The starting design was an antibody Fv, made of a heavy chain (HC) and a light chain (LC) variable domain, modelled against a DUF1905 domain-containing protein from an Alphaproteobacteria bacterium.

Target sequence: MDTLEYKFEAKVQQSSGRKATYFFVLVPEGESNHITHFSSHLMRGFKSLKVDVAAKKAEGKAGEKAGEKAGKEATWRSSIFPSDGKYLLLLNKEARKTAALDTDDKVQITLTILDL

Starting design: VH: DVQLQESGPSLVKPSQTLSLTCSVTGDSVSSNSWSWIRKFPGNRLEYMGFVYSDGKTEYNPSLKSRISITRDTSKNQYYLDLNSVTTEDTATYYCANGNLEYWGQGTLVTVSA VL: DIVLTQSPATLSVTPGNSVSLSCRASQSVGQNLHWYQQKSHESPRLLIKYALLLQSGIPSRFSGSGSGTDFTLSINSVETEDFGMYFCQQSWDLPFTFGGGTKLEIK

Structure prediction before any mutation:
């Protein structure tokens, strides 16, 4: 097919700031370089790429702990944009709730690059 | 630092072509995308269109038959031509980079008989 | 075209108080919503990009929130230099569009 798909594990990060709190992941360096090389022609105007995202909390030993909730897979349409040599993906509140994601959690990400 | 500066006439008659120049310093016109935006009386902003780093353009459909955005990479400038203007084209015209992070100071163009 | 509706049209505030400005999109724009300030006789200034990210050089009293269709710009402890026009803008679909603006004025 003509669409590119990337699967990777990332760590949920939280911005620090007095009034602005947001959650994000960074696309790993290797995947970010590949995206730039093969998809930069899809950037329109604002230097961002539309993506479909599937996110699921990575299982570890924590999946066996008492009280830890297994998250569901969250899916949504979003965009990624360059930030300091990598692409940044914002994690909206609904997606974080569905996937039970919080700061420092590991998350399995599938990105599908859209040609829209 | 990227700096943008609009230049061109402040008064244009109806049915004429409005032609503006944006001079860019601190970045190469050929290495980025560049936009034109206008602000009408009454504080309504309209995104007019942009030119990609490879010279391709995207225009607001409301202007598509009247608008042309071109560039001259040797002068590090890009241009707006808006054909067949009417008094409804009276606005302050801004040039800006593609993600609208840097804006020119704006130039008021009045279309009047 | 995606319509962005800003409310209120005018907001009167005493310096030192906090305010919130609303922007609603006619369809989802994801996170591709940006906020600008424009003071009299000046060019627009980018404040917040992608709904949430504070632009470099912008005071931390500005913050953004929201995704999808409902977005908010918040100003904590308004200062006299903050009075002017505020616009939201979407970069999700072409043509990119702006909201009608909110005028922030001294009470």

Numbering runs sequentially along each chain and follows no antibody scheme. Binder residues carry an HC or LC label, and unlabelled residues belong to the target. Every structure and effect described here came from computational prediction, and none was confirmed by experiment.

The Fv sat over a target loop running from R44 to S48 and over the neighbouring strands. F46, in that loop, was surrounded by HC N99 and HC L100 together with LC H34, LC Q89, LC S91 and LC F96. Along the same loop, HC Y52 lay against R44, HC F50 and HC S33 met G45, and HC N32 hydrogen-bonded to K47.

The light chain covered the rest. Its CDR-L2 residues LC Y50, LC L52 and LC L53 spread over a largely hydrophobic patch formed by Y22, F81 and L90. In CDR-L1, LC Q31 touched L90 and LC N32 hydrogen-bonded to S79, while in CDR-L3, LC W92 and LC D93 engaged K50. Each candidate was compared with the reference, meaning the best design up to that point, which at first was this one.

## Candidate 1: LC L53F

Once LC L53F was made, the predicted interaction with the target was undermined. The leucine in CDR-L2 had packed against Y22, F81 and L90, whereas phenylalanine kept Y22 and L90 but lost F81. Elsewhere, HC N99 gained a backbone hydrogen bond with G45, while HC N32 lost its bond to K47 and HC F50 came off G45.

An aromatic ring can look like a natural partner for an aromatic patch, but this larger, flatter side chain probably fitted the available space less well. The leucine was kept.

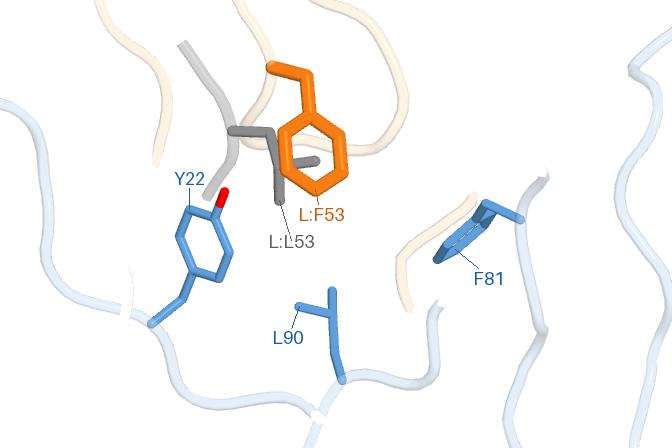
LC L53F beside target Y22, F81 and L90, with the old side chain in gray, the new one in orange and the target's residues in blue. These views use one predicted model apiece and draw its polar contacts as dashes; the text goes by what most predictions agree on, which may be fewer bonds.

## Candidate 2: LC H34L

Bearing the LC H34L replacement, the binder was predicted to bind the target far less strongly. The histidine in CDR-L1 had been one of the side chains resting on F46. With leucine, no reliable pose emerged, so there were no new contacts to interpret.

Histidine offers a flat ring and hydrogen-bonding nitrogens, and leucine has neither. Those features may have helped shape the space around F46, which would explain why hydrophobicity alone was not enough. The reference stood.

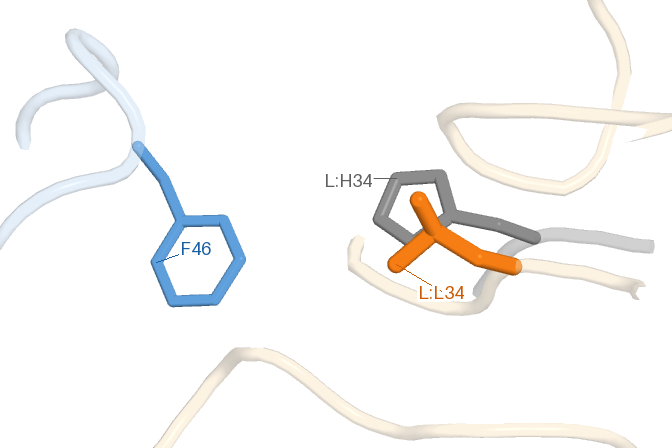
LC H34L shown with target F46.

## Candidate 3: LC Y50D

Following LC Y50D, the binder was expected to bind much less tightly. This CDR-L2 tyrosine had hydrogen-bonded to the backbone of F46 and packed against S48 and F81, linking the target's loop to its hydrophobic patch. The aspartate variant could not be placed on the target with confidence.

Aspartate is short and charged, so it probably left a gap and put a carboxylate that is costly to bury next to F81. The replacement was dropped.

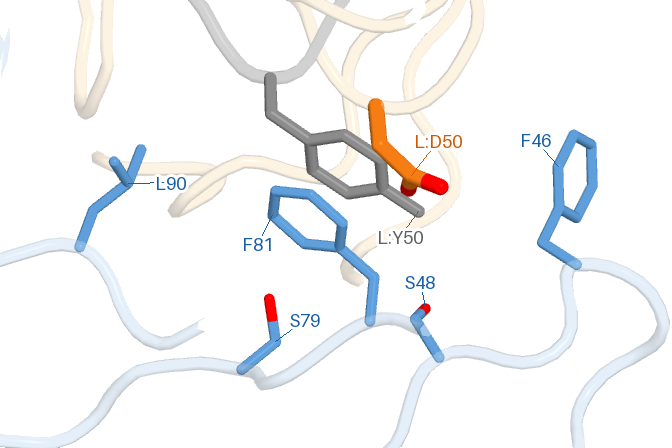
LC Y50D shown with target F46, S48, S79, F81 and L90.

## Candidate 4: LC Y50N

With LC Y50N, the modelled association with the target seemed to deteriorate sharply. Again the tyrosine's contacts with F46, S48 and F81 gave way to an uncertain pose.

Asparagine is about the size of aspartate but neutral, so negative charge alone could not account for both results. The loss of the ring and its reach was the likelier common cause, and the tyrosine stayed.

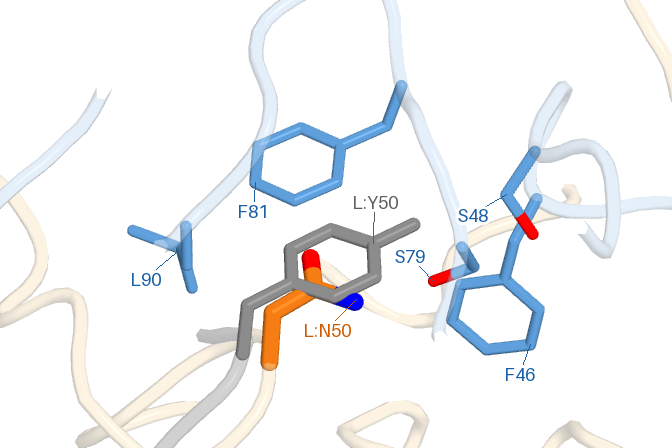
LC Y50N shown with target F46, S48, S79, F81 and L90.

## Candidate 5: LC S91T

LC S91T yielded a binder predicted to grip the target less firmly than the reference. Serine and threonine both packed on F46 from this CDR-L3 position, and the differences appeared elsewhere. LC F96 gained contact with G45, but LC Q89 left F46, LC L52 left L90, and HC N32 lost its hydrogen bond to K47.

Threonine adds only a methyl group. That so small an addition disturbed residues in both chains suggested there was little spare room beside F46. It was not carried forward.

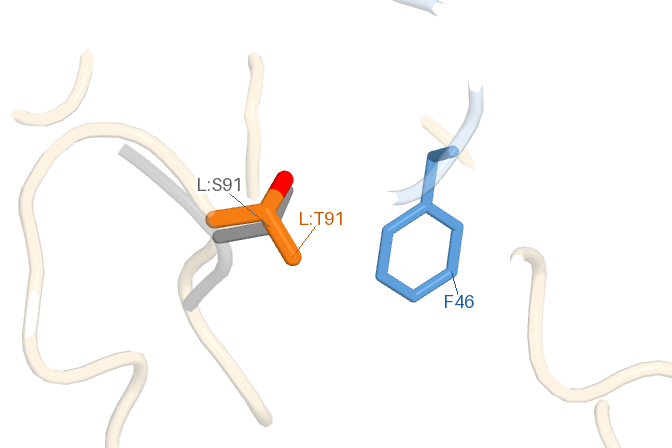
LC S91T next to target F46.

## Candidate 6: HC G98L

Once HC G98L was introduced, the computed interaction weakened. The CDR-H3 glycine had only grazed G45 and F46, and leucine now packed on G45. HC N99 gained a hydrogen bond to the F46 backbone, LC N32 gained one to S48, and LC Y50 packed on F46. Against that, HC N32 lost K47, HC F50 lost G45 and HC Y52 lost R44.

The added bulk seemed to shift the target loop away from CDR-H1 and CDR-H2. A new contact at the replaced position did not make a better interface overall, and the glycine remained.

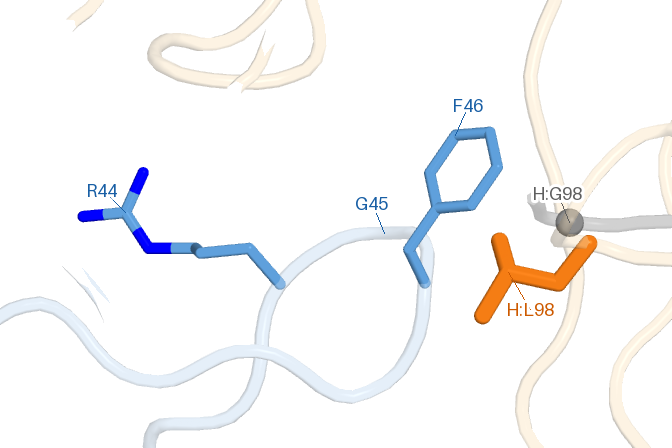
HC G98L beside target R44, G45 and F46.

## Candidate 7: HC Y52S

Bearing HC Y52S, the binder was predicted to bind the target more strongly. The CDR-H2 tyrosine had packed on R44, whereas serine made no consistent contact with the target. Its neighbours took over: HC E58 formed a salt bridge with R44, HC F50 packed against the same arginine, and HC S33 packed on G45. LC Q89 lost its contact with F46.

The tyrosine had probably been keeping R44 from better partners. An arginine is well served by a carboxylate at its charged tip and a ring along its length, and the smaller residue apparently made room for both. This candidate became the reference, and later ones carried HC Y52S.

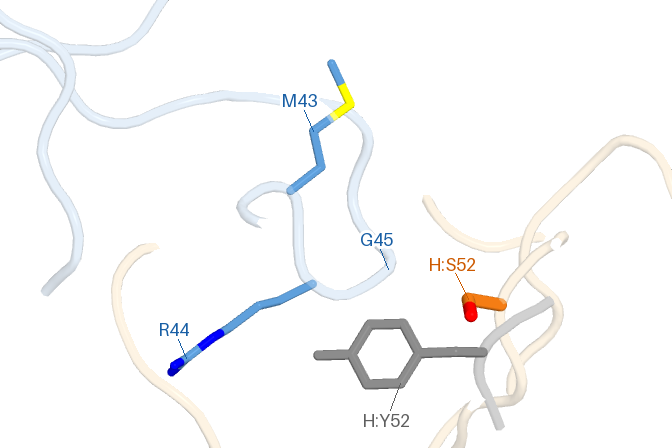
HC Y52S near target M43, R44 and G45.

## Candidate 8: LC S91N

Following LC S91N, the binder was expected to hold the target less tightly than the new reference. Serine had packed on F46, but asparagine merely brushed G45 and F46. Across the interface, HC S33 came away from G45, and HC F50 from both R44 and G45.

As with threonine, a larger side chain seemed to unsettle the seating of the target loop, this time with a polar amide that offered the F46 ring little in return. Serine was retained.

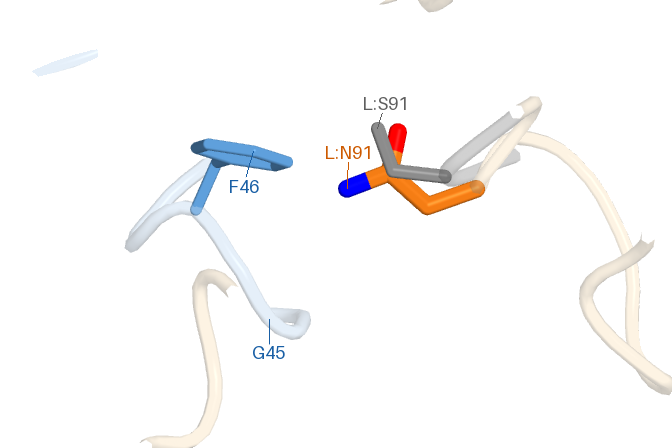
LC S91N next to target G45 and F46.

## Candidate 9: LC W92D

With LC W92D, the predicted association deteriorated severely. The CDR-L3 tryptophan had packed across K50, R77 and S78 while its backbone hydrogen-bonded to K50. With aspartate the binder moved to a different pose, in which the new residue made a salt bridge and a backbone hydrogen bond with K47.

In that pose LC Y50 bonded to the F46 backbone and touched P82, and LC L94 met M43, but HC S33 and HC F50 lost their packing on the loop. An acid might seem a good match for K50 and R77, yet lysine and arginine also have long hydrocarbon stems on which a broad ring can rest. That packing probably helped fix the binder's position, and the tryptophan was kept.

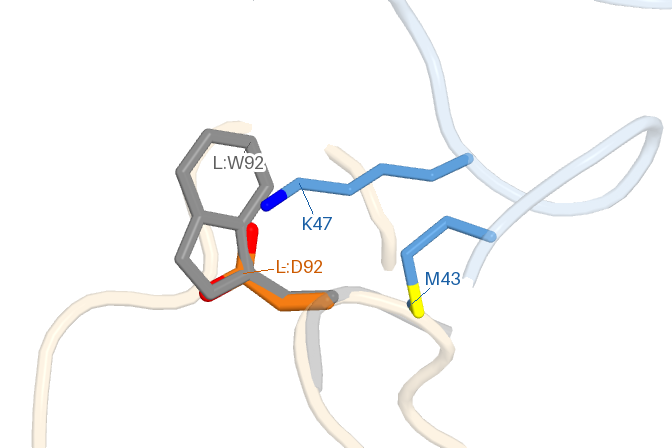
LC W92D with target M43 and K47, the old binder laid onto the new pose.

## Candidate 10: LC S91I

LC S91I gave a binder modelled to grip the target far less firmly. Isoleucine still packed on F46, as serine had, but HC E58 lost its salt bridge with R44 and LC L94 lost its packing on that arginine.

A hydrophobic side chain should suit a phenylalanine, so size and branching were the more plausible problems. Crowding at F46 may have passed along the loop to R44. The reference was unchanged.

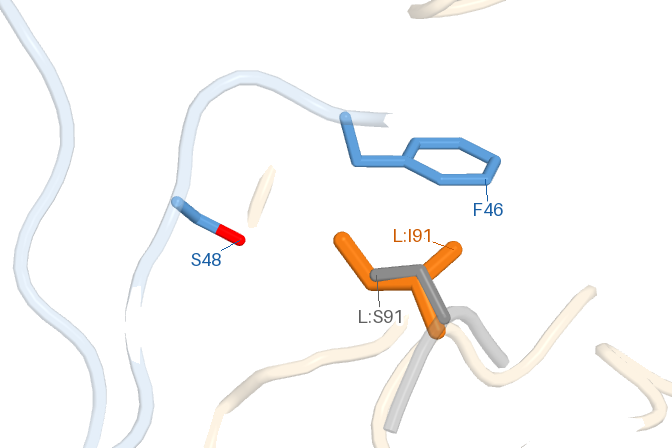
LC S91I next to target F46 and S48.

## Candidate 11: LC Y50K

Once LC Y50K was in place, the predicted interaction was badly undermined. In the current reference the tyrosine packed on S48 and F81, and with lysine no trustworthy pose was found.

Lysine has the length that aspartate and asparagine lacked, but it is thin, flexible and positively charged. Reach alone evidently could not stand in for a flat ring, and the replacement was set aside.

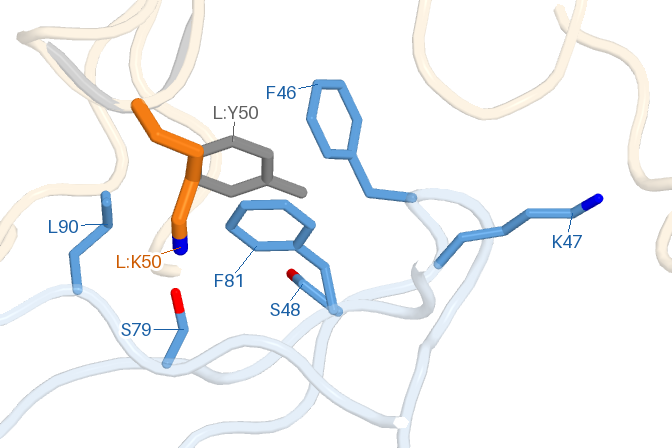
LC Y50K with target F46, K47, S48, S79, F81 and L90, the variant laid onto the earlier design's pose.

## Candidate 12: LC Y50E

Bearing LC Y50E, the binder was computed to bind much less strongly. The tyrosine's packing on S48 and F81 again gave way to a complex that could not be modelled with confidence.

Acidic, basic and neutral polar side chains had now all fared alike here, which pointed to the missing aromatic surface as the shared cause. No other ring was tried, so the value of the tyrosine's hydroxyl remained unknown. Tyrosine stayed in the reference.

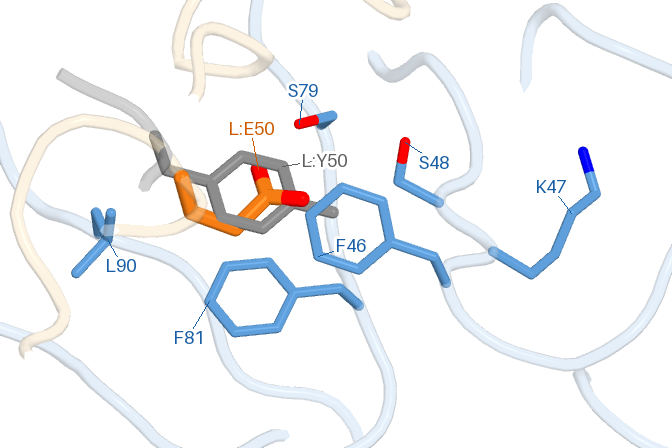
LC Y50E shown with target F46, K47, S48, S79, F81 and L90.

## Candidate 13: LC Q31R

Following LC Q31R, the binder was predicted to bind far less tightly. In the reference, this CDR-L1 glutamine made only glancing contact with S78, L90 and N92. Arginine packed on L90, but the salt bridge between HC E58 and R44 disappeared.

The local contacts did not explain so large a drop. One possibility is that extra positive charge was unwelcome on a target surface rich in lysine and arginine. The glutamine was kept.

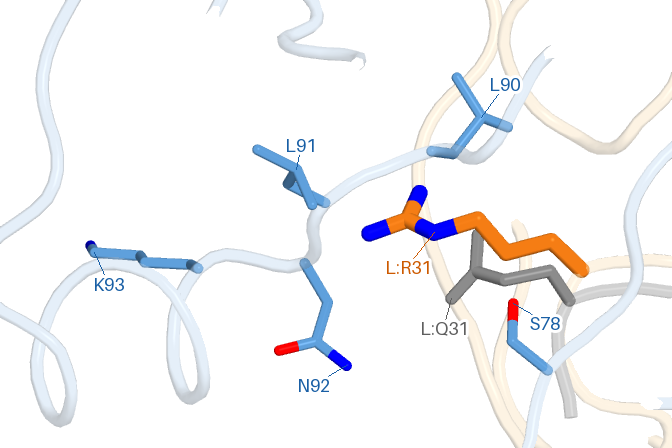
LC Q31R near target S78, L90, L91, N92 and K93.

## Candidate 14: LC L53I

With LC L53I, the modelled association with the target seemed to improve. Isoleucine packed on Y22, F81 and L90, just as leucine had, so the contacts alone did not explain the gain.

The two side chains are the same size, but isoleucine branches closer to the backbone and is more restricted in its movement. It may have fitted the patch more snugly while avoiding the bulk of phenylalanine, which had lost F81. This candidate became the reference, now carrying both HC Y52S and LC L53I.

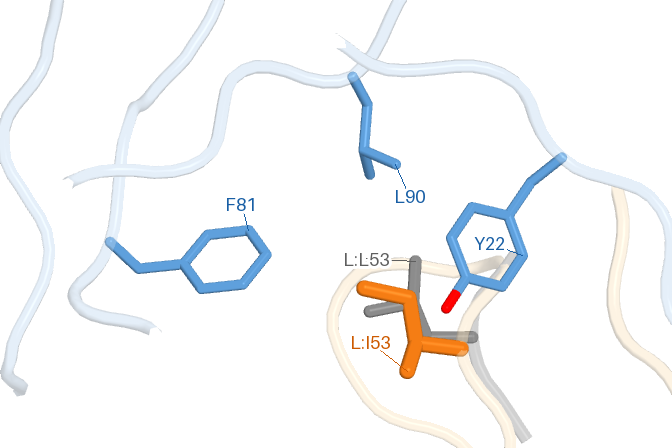
LC L53I beside target Y22, F81 and L90.

## Candidate 15: HC F50Q

HC F50Q yielded a binder expected to grip the target less firmly than the reference. The CDR-H2 phenylalanine had packed on R44 and G45, and glutamine exchanged that for a hydrogen bond to the G45 backbone. HC L100 gained contact with F46, while HC S33 lost its packing on G45.

Glycine leaves the backbone exposed, so either a ring or a polar group can approach it. The ring also covered R44, however, and the hydrogen bond apparently did not repay that loss. Phenylalanine was retained.

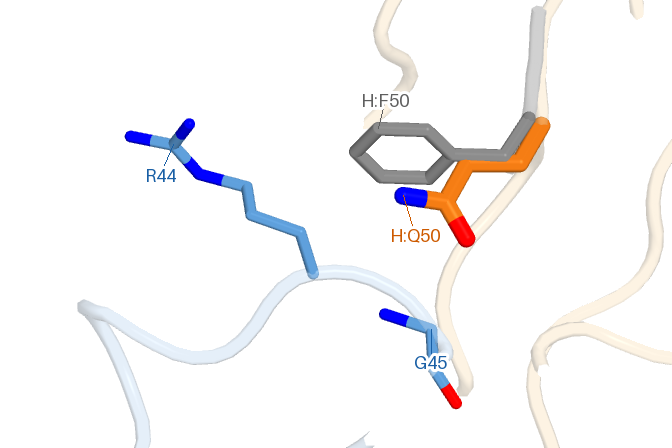
HC F50Q beside target R44 and G45.

## Candidate 16: LC S91D

Once LC S91D was made, the predicted interaction was weaker. Aspartate packed on F46 as serine did, and no contact changed elsewhere to account for the result.

Burying a charge against a phenyl ring would be costly. More generally, every replacement tried here was larger than serine and fared worse, whether polar, hydrophobic or charged, which suggested a limit on size. Serine stayed.

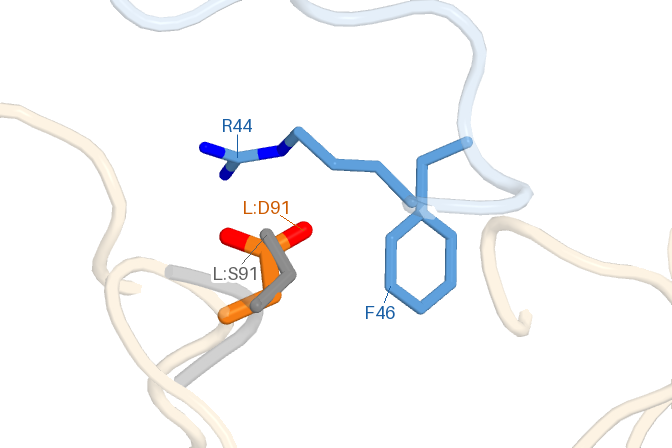
LC S91D shown with target R44 and F46.

## Candidate 17: HC S33N

Bearing HC S33N, the binder was predicted to bind with essentially unchanged strength. The CDR-H1 serine had packed on G45, and asparagine hydrogen-bonded to its backbone instead. HC L100 gained contact with F46, and LC F96 with G45.

This position appeared to accept either small polar residue, and the added contacts brought no clear advantage. The replacement was not carried forward.

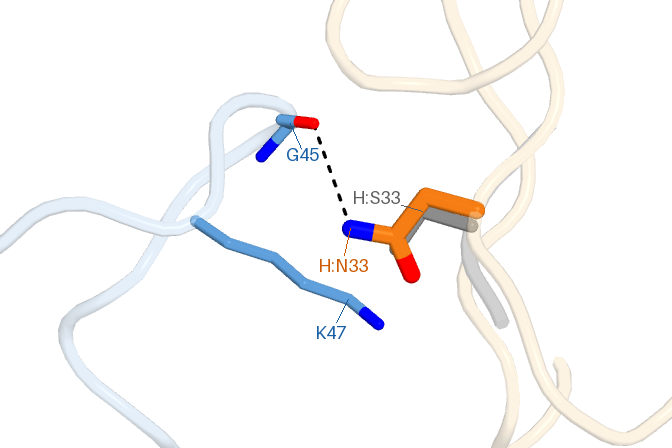
HC S33N near target G45 and K47.

## The final design

The best design overall was candidate 14, which differed from the start by HC Y52S and LC L53I. Its predicted binding was far better than that of the starting design, and its interface was modelled with confidence.

Final design: VH: DVQLQESGPSLVKPSQTLSLTCSVTGDSVSSNSWSWIRKFPGNRLEYMGFVSSDGKTEYNPSLKSRISITRDTSKNQYYLDLNSVTTEDTATYYCANGNLEYWGQGTLVTVSA VL: DIVLTQSPATLSVTPGNSVSLSCRASQSVGQNLHWYQQKSHESPRLLIKYALILQSGIPSRFSGSGSGTDFTLSINSVETEDFGMYFCQQSWDLPFTFGGGTKLEIK

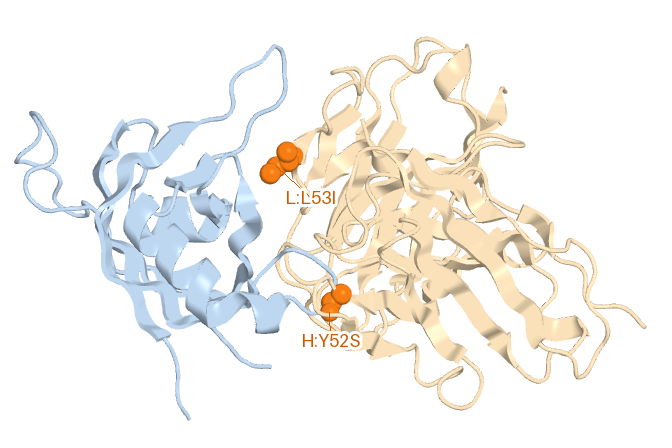
The whole final complex, with the target in pale blue, the binder in pale orange and the side chains that differ from the start as orange spheres.

## What this target wants from a binder

The predictions favored a close fit around F46, provided by HC N99, LC H34, LC S91 and LC F96. Histidine was strongly preferred to leucine at LC 34, and serine at LC 91 and glycine at HC 98 did better than every larger residue tried. At R44, they favored a small residue at HC 52, which appeared to let HC E58 form its salt bridge and the HC F50 ring pack alongside. Next to G45, either serine or asparagine served at HC 33.

On the patch of Y22, F81 and L90, the predictions favored the ring of LC Y50 with aliphatic residues beside it: leucine at LC 52 and, best of those tried, isoleucine at LC 53. Over K50, R77 and S78 they favored the broad ring of LC W92, with the neighbouring LC D93 supplying the charge partner for K50.

The changes to avoid were polar or charged residues in place of interface rings, added bulk near the F46 loop, phenylalanine at LC 53 and arginine at LC 31. Across these models, a new contact at the replaced position mattered less than keeping the rest of the interface seated.